Mutating an antibody Fv against a Nocardia SRPBCC family protein

The target is an SRPBCC family protein from Nocardia: MVEPIRRTLTISAPPAQVLSVVTDFENYPKWQKEVESAEVLDRDEQGRPLRAKMTAVAMGMKTSYEIAVTYSDGGVEWHLVEADSMTQNDTKYAARENGAGGTDLDCEMLLGLKFNLPEFMMKQIIAKGVNDNLKAIKKVAEAG

The starting Fv, numbered sequentially along each chain, is: VH: EVQLVESGGGLVQPGGSLRLSCAASGLTFSNLYIRWVRQAPGKGLEWVSLIYGDDITNYADSVKGRFIISRHNSKNILYLQMNSLRAEDTAVYFCARSFDPNYKEVWGQGTAVTVSA VL: DIQLTQSPSFLSASVGDRVTITCRASQGSSSLFAWYQQKPGRAPKLLIYADEDLASGVPSRFSGSGSGTVFTLTISSLQPEDFATYYCQQQGFFTITFGQGTKLEIK

This is the structural model for those sequences.
């Protein structure tokens, strides 16, 4: 129904640092303006989030959703568990070391919303949200 | 293949009325976000009105209460009824389908309206 | 009521130049930004949507950026066909606003 969004972003930080920023959900409200609140509901034995509940505001509309997170070598992905207005969130990140000590971060996102809005607006809201999120990840990862 | 053609422009006196038409070919207006945009001679673009679906409409403040956007589903035609016209309404009027990432944005070529004594 | 102010209103540049046009919104960005190109006697053409995404068929020398209340259109290497008037547009849920335009002319 929706088409996945694919992006590759070059980040001047090591892959492990980039992935730790991507999954630091509790701190998203500090640097991602569209995230109003975030709560980690479960963690693995290493302390990495396994479940998180997020509240985001996009174009004045609030949405709450819960995701389940799965880790792999050099990557992370998550899927939607429960939501009020989100119909799909299948997100995958893969962090590849580049030849300059940084990261090429590949992301693939299949996102869906059920607001009472024209489909073209929802597609553009999703695209804007993805782009803003990736810029914020890059900025935080490079600062640290 | 998708075309929008405006018609109904012309010369009219202040206080008069005109009805513009926007005829579509190669698309269905159902669930589309369609708008009117005007451009006065030598001036910039100005949004006038929009319609989404059958009933959701809105207008720029400069035309609110004077202009009415509507749709005739059986003819695949969009209308802009312009009442109580003023000299500042003089412009070329375009209809346009709102952009969708999977579809090219479509504009008509415009119809000219001149409001003068 | 959102107002969009473009700067500069008029720009003279040479083929090959890098040019930047700025659009400032009177209120915060709870909305979507687009950039349009218009040549005399023609309908506007969409260049950038959703703040920074390139529309289909638009050359990669065009780019959009920005956040909050300030957005920019950049042409990395100006071509002869790029001399036109450029408009920013803000799309709210059921409102649309255009900037006043920037006329880009050949030096």
């Amino acid at each position: 129904m929706v088409e996945p969004i694919r992006r590759t972003l070059t980040i001047s930080a090591p892959p492990a640092q980039v992935l730790s920023v991507v999954t630091d959900f509790e701190n998203y409200p500090k640097w991602q303006k569209e995230v109003e609140s975030a709560e980690v509901l479960d963690r693995d034995e290493q302390g990495r989030p396994l479940r998180a509940k997020m509240t985001a505001v996009a174009m004045g509309m609030k949405t709450s959703y819960e995701i389940a997170v799965t880790y792999s070598d050099g990557g992370v992905e998550w899927h939607l568990v429960e939501a009020d207005s989100m119909t799909q969130n299948d997100t995958k990140y893969a962090a590849r070391e580049n030849g300059a000590g940084g990261t090429d971060l590949d992301c693939e996102m299949l996102l869906g919303l059920k607001f009472n809005l024209p489909e073209f607006m929802m597609k553009q809201i999703i695209a804007k949200g993805v782009n803003d999120n990736l810029k914020a990840i890059k900025k935080v990862a490079e600062a640290g | 293949e998708v075309q929008l053609v405006e018609s109904g422009g012309g010369l009219v006196q202040p206080g008069g009325s005109l009805r513009l038409s926007c005829a579509a070919s190669g698309l269905t207006f159902s669930n589309l976000y369609i708008r009117w945009v005007r451009q006065a001679p030598g001036k910039g673009l100005e949004w006038v009105s929009l319609i989404y679906g059958d009933d959701i409409t809105n207008y720029a403040d400069s035309v609110k209460g004077r202009f009415i956007i509507s749709r005739h589903n059986s003819k695949n035609i969009l209308y802009l009824q312009m009442n109580s016209l003023r000299a500042e309404d003089t412009a070329v009027y375009f209809c346009a389908r709102s952009f969708d990432p999977n579809y090219k944005e479509v504009w008509g070529q415009g119809t000219a309206v001149t409001v003068s004594a | 009521d959102i107002q969009l102010t473009q700067s500069p209103s008029f720009l003279s540049a040479s083929v090959g130049d890098r040019v930047t046009i700025t659009c400032r919104a009177s209120q915060g960005s709870s909305s979507l930004f687009a950039w349009y190109q218009q040549k005399p006697g023609r309908a506007p053409k969409l260049l950038i949507y959703a703040d920074e995404d390139l529309a289909s068929g638009v050359p990669s020398r065009f780019s959009g950026s920005g956040s909050g209340t300030v957005f920019t259109l950049t042409i990395s290497s100006l071509q002869p066909e790029d001399f036109a008037t450029y408009y920013c547009q803000q799309q709210g849920f059921f409102t649309i606003t255009f900037g006043q335009g920037t006329k880009l002319e050949i030096k």

Every structure and binding outcome here comes from prediction, and none from measurement.

How does light-chain Y49K compare with the starting design, its parent?

Prediction: The mutant scores below the parent and is dropped. Light-chain Y49, a framework residue, rests against target Q124, and with lysine the complex cannot be modelled reliably. A flexible, charged side chain is probably a poor substitute for the ring's broad face.

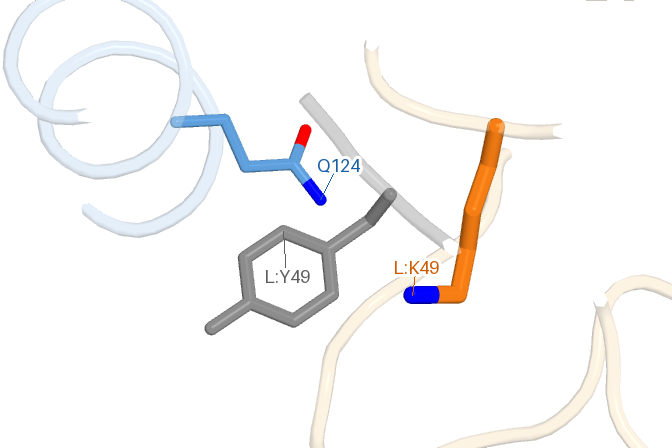
Light-chain Y49K beside target Q124, with the old side chain gray, the new one orange and target residues blue. Dashes in these pictures mark polar contacts in a single prediction; the text counts only contacts that most of the models share.

What does heavy-chain Y52L do?

Prediction: Predicted affinity rises, and this mutant becomes the parent. In CDR-H2, tyrosine lies against target P118, whereas leucine meets target L117 in a shifted pose. Heavy-chain Y33 also reaches L117, and light-chain S30 gains a hydrogen bond to target E34. Target F120 exchanges heavy-chain Y33, S98 and D100 for P101. The smaller side chain may let the Fv settle better against this hydrophobic loop.

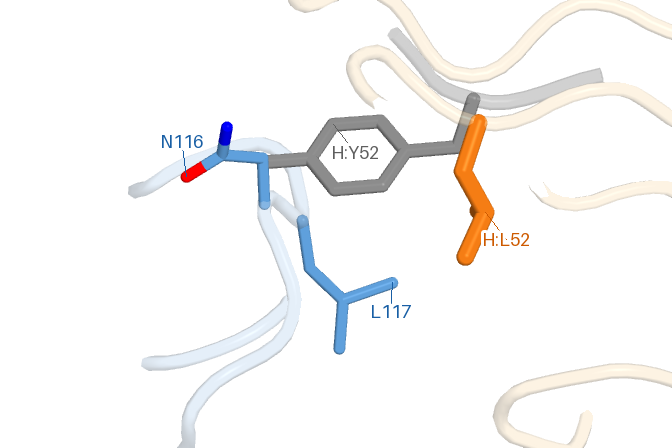
Heavy-chain Y52L near target N116 and L117, with the old binder laid onto the new pose.

How does light-chain F94L fare?

Prediction: It scores below the parent, so phenylalanine stays. This CDR-L3 ring contacts target M61 and F115, while the mutant has no dependable pose. Leucine is hydrophobic too, which suggests that the ring's size or flatness matters.

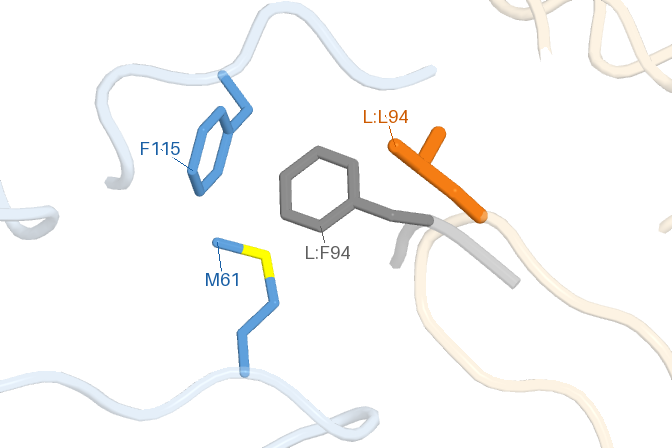
Light-chain F94L with target M61 and F115.

What follows from light-chain D51L?

Prediction: Predicted affinity falls, and the parent stands. In CDR-L2, the aspartate lies against target K128 and forms a salt bridge with it. Leucine cannot pair with that charge, a likely cause of the loss, though the mutant's placement is too uncertain to inspect.

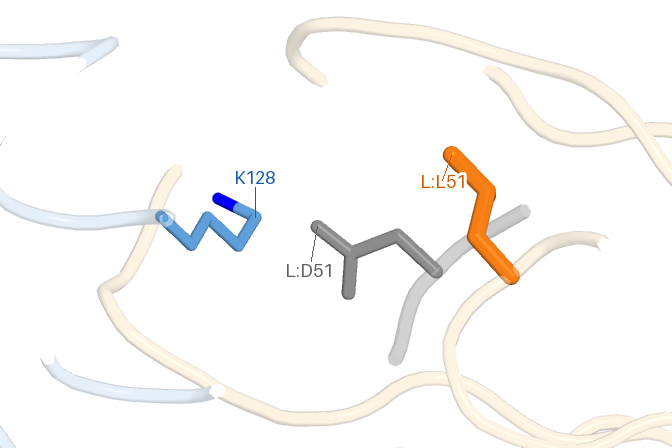
Light-chain D51L beside target K128.

What is the effect of light-chain S31G?

Prediction: The mutant scores above the parent and replaces it. Serine in CDR-L1 touches target M59 and uses its backbone to hydrogen-bond with target K128. Glycine keeps only the bond. The contacts do not explain the gain, although extra backbone freedom might help the loop fit.

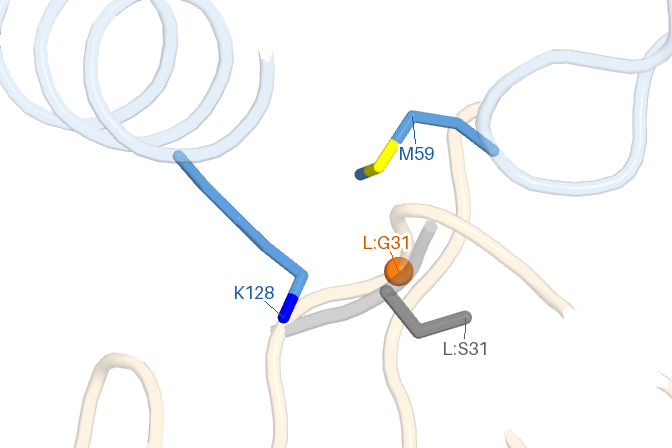
Light-chain S31G with target M59 and K128.

What happens when heavy-chain F99P is combined with light-chain G92E?

Prediction: Predicted affinity falls steeply, and neither mutation is kept. In the parent, heavy-chain F99 in CDR-H3 presses on target F120, and light-chain G92 in CDR-L3 only grazes target M59 and M121. No trustworthy pose emerges for the mutant. Proline may distort its loop, and glutamate may sit badly among methionines, but their effects cannot be separated.

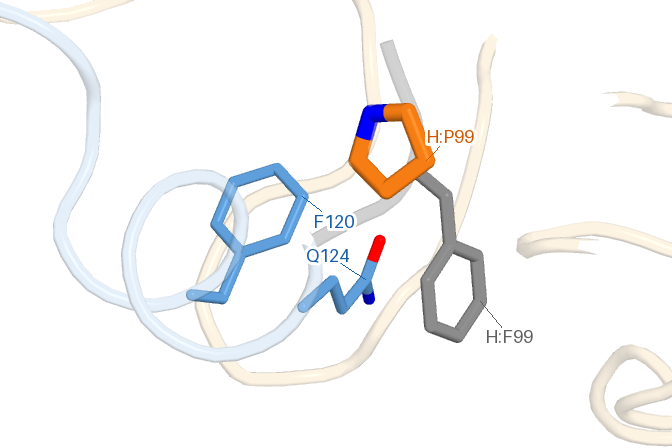
Heavy-chain F99P near target F120 and Q124, with the mutant laid onto the parent's pose.

Where does light-chain F93I stand?

Prediction: It scores about level with the parent, which is retained. The CDR-L3 phenylalanine contacts target A58, M59, M61, L113, F115, L117 and I125. Isoleucine gives up A58, L113 and I125 but holds the rest, including a backbone-to-backbone hydrogen bond with M59. That shared core seems to be what counts.

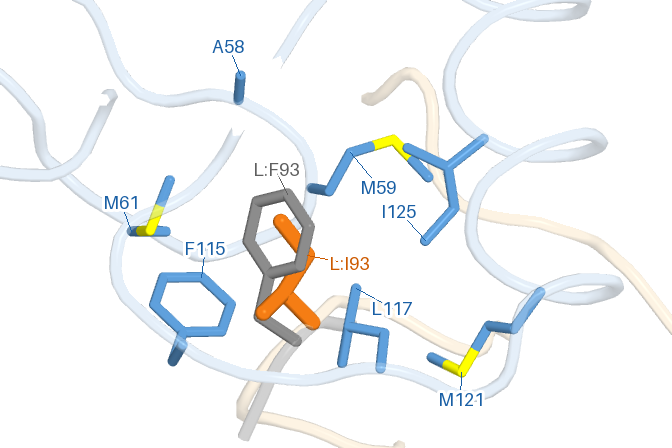
Light-chain F93I among target A58, M59, M61, F115, L117, M121 and I125.

How does light-chain D51L behave now that the parent carries light-chain G31?

Prediction: Again the mutant scores below the parent and is discarded. Leucine finds no lasting contact, and target K128 loses both its salt bridge and its hydrogen bond to the light-chain G31 backbone. The aspartate may therefore also hold the lysine in place for the neighbouring loop.

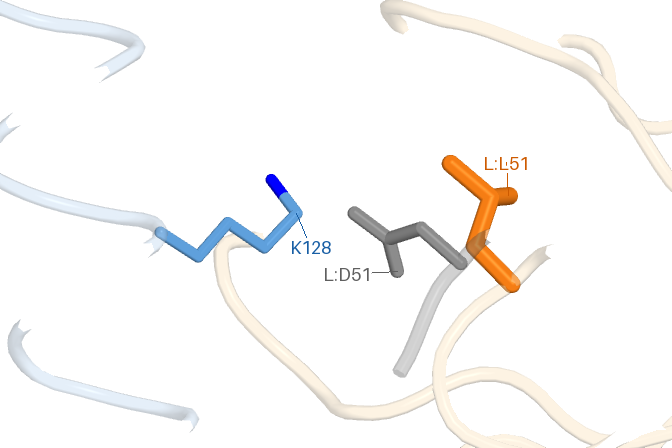
Light-chain D51L and target K128.

What does light-chain S30G change?

Prediction: Predicted affinity rises, giving a new parent. Serine hydrogen-bonds to target E34, while glycine bonds backbone to backbone with target M59. Light-chain S29 adds similar bonds to target M59 and G60, and light-chain L32 trades target I125 for M59. Light-chain F94 loses target M61, and heavy-chain D54 loses its bond to the target N116 backbone. Closer backbone pairing along CDR-L1 appears to outweigh these losses.

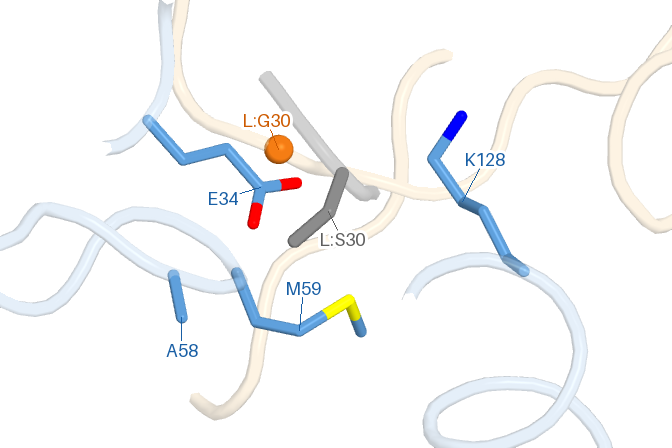
Light-chain S30G with target E34, A58, M59 and K128.

How do light-chain G30S and Y49R perform together?

Prediction: This mutant scores far below the parent and is set aside. The serine regains target E34 and bonds to the target M59 backbone, but light-chain S29 loses its backbone pairing and light-chain L32 leaves M59. Arginine lies against target F120, whereas tyrosine meets target Q124. Undoing the previous gain probably contributes, and arginine's share is not tested alone.

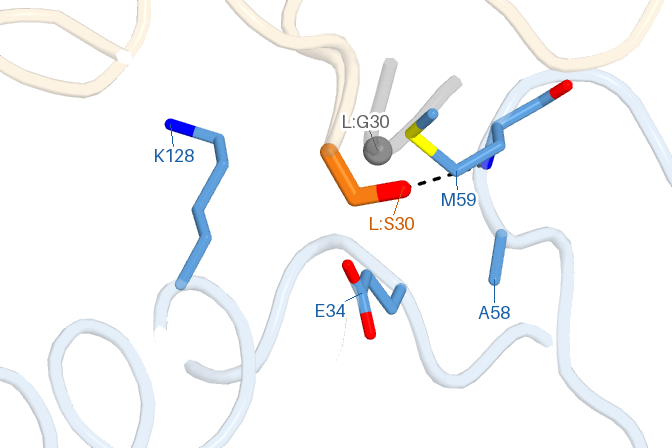
Light-chain G30S with target E34, A58, M59 and K128.

What comes of heavy-chain D54S?

Prediction: There is a large fall in predicted affinity, so aspartate remains. In this parent the CDR-H2 aspartate has no persistent target contact. Serine gains a hydrogen bond to target N116, but light-chain G30 loses its backbone bond with target M59. A local gain may thus disturb the fit elsewhere, though the size of the fall is hard to explain.

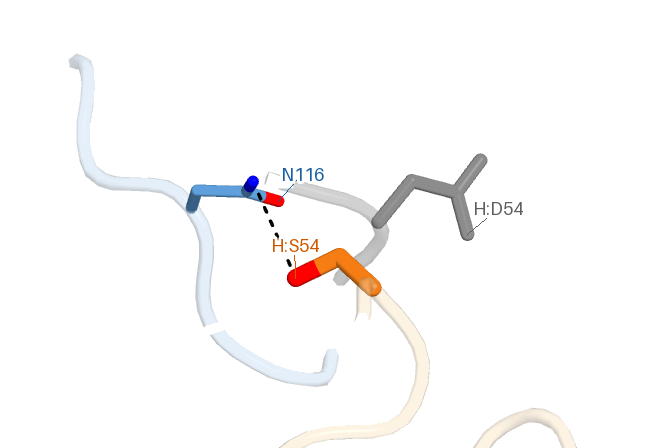
Heavy-chain D54S beside target N116.

How does heavy-chain F29I compare with the parent?

Prediction: It scores far below and is not carried forward. Neither residue at this CDR-H1 position steadily touches the target, yet light-chain A50 loses target Q124 and light-chain F93 loses target F115. The phenylalanine may support the antibody's own fold and so shape the interface indirectly.

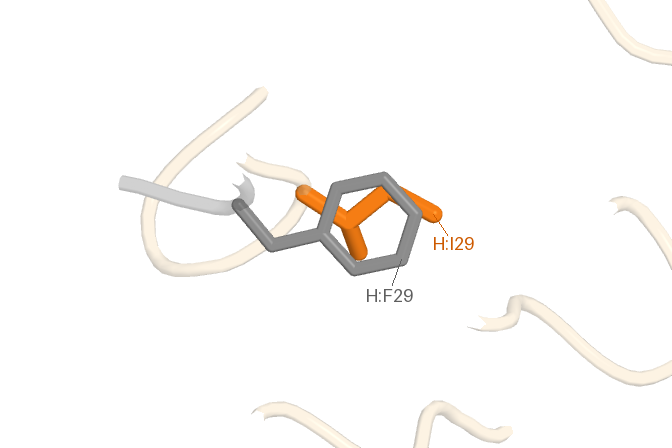
Heavy-chain F29I with the old binder laid onto the new pose and no target residue close enough to draw.

What happens with light-chain A50Y plus Q91T?

Prediction: Predicted affinity falls, leaving the parent in place. Light-chain A50 in CDR-L2 contacts target Q124, and light-chain Q91 in CDR-L3 contacts target M121. The mutant takes a different pose, with tyrosine against target A127, its backbone bonded to target N131, and threonine just brushing Q124. Either mutation could drive the rearrangement.

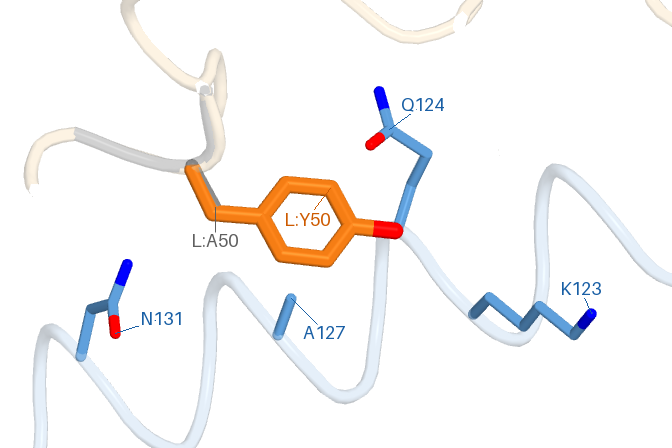
Light-chain A50Y near target K123, Q124, A127 and N131, with the old binder laid onto the new pose.

What does light-chain G92K do?

Prediction: The mutant scores far below the parent and is dropped. Glycine skims target M59 and M121, and with lysine the model finds no convincing placement. Either charge or bulk could be the trouble beside these nonpolar residues.

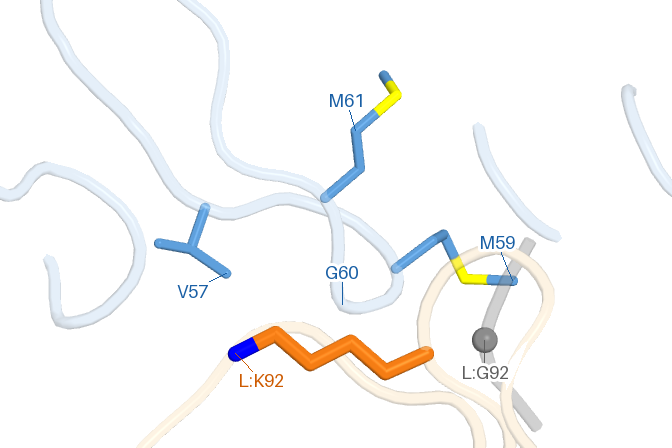
Light-chain G92K near target V57, M59, G60 and M61, with the mutant laid onto the parent's pose.

How does heavy-chain F99S fare alongside light-chain G92L?

Prediction: Predicted affinity rises, and both mutations enter the parent. Leucine rests on target M59 and G60, where glycine offers little contact. Serine only brushes target F120, giving up the phenylalanine's contacts with target M121 and Q124. Heavy-chain L52 now reaches M121. At F120, heavy-chain Y103 replaces P101, and heavy-chain D100 bonds to the target backbone. Neither mutation earns the credit alone, but the room for leucine suggests that charge contributes to the results with glutamate and lysine at light-chain 92.

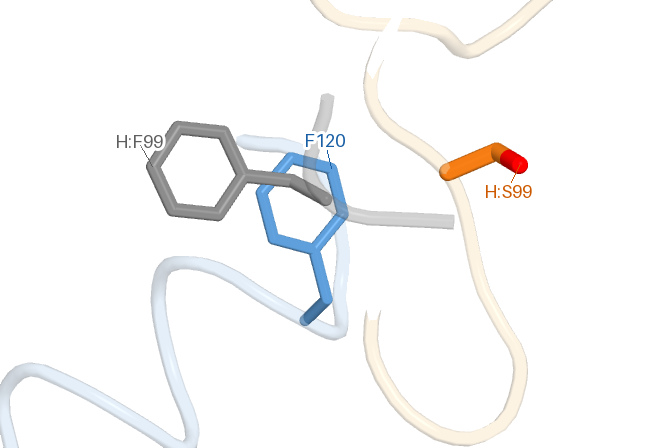
Heavy-chain F99S beside target F120, with the old binder laid onto the new pose.

What is the effect of light-chain A50Y by itself?

Prediction: Predicted affinity falls sharply, and alanine is kept. Its methyl group sits against Q124 on the target helix, while the tyrosine mutant cannot be placed with confidence. Crowding by the large ring would fit both mutants that carry it.

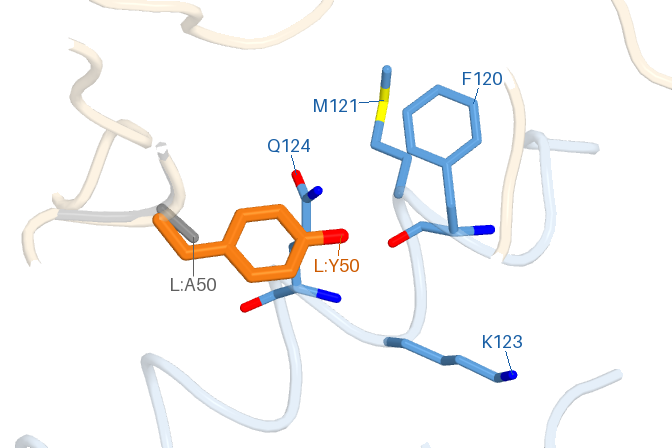
Light-chain A50Y near target F120, M121, K123 and Q124, with the mutant laid onto the parent's pose.

The best design carries heavy-chain Y52L and F99S with light-chain S30G, S31G and G92L. It scores far above the start, and its interface is predicted with confidence.

Its sequence is: VH: EVQLVESGGGLVQPGGSLRLSCAASGLTFSNLYIRWVRQAPGKGLEWVSLILGDDITNYADSVKGRFIISRHNSKNILYLQMNSLRAEDTAVYFCARSSDPNYKEVWGQGTAVTVSA VL: DIQLTQSPSFLSASVGDRVTITCRASQGSGGLFAWYQQKPGRAPKLLIYADEDLASGVPSRFSGSGSGTVFTLTISSLQPEDFATYYCQQQLFFTITFGQGTKLEIK

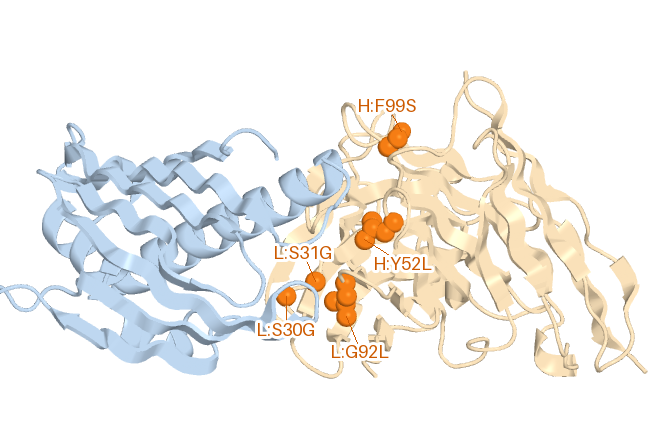
The whole final complex, with the target pale blue, the binder pale orange and side chains that differ from the start as orange spheres.

Against this target, the predictions favor nonpolar cover for the loops around M59 and L117. Light-chain L92, F93 and F94 and heavy-chain L52 supply it, with isoleucine tolerated at light-chain 93 and phenylalanine preferred to leucine at 94. Glycines are favored at light-chain 30 and 31, in a loop that pairs its backbone with target M59 and G60.

Along the target helix, the favored design sets the rings of heavy-chain Y33 and Y103 against target F120, and light-chain Y49 and the small A50 against target Q124. Acidic light-chain D51 and E52 pair with target K128 and K135, respectively, though only D51 is tested by mutation.

The predictions argue against charge at light-chain 92, a basic residue at light-chain 49, a bulky ring at light-chain 50 and loss of the acid at light-chain 51. They also favor keeping heavy-chain F29 and D54, even though neither steadily touches the target in the best design.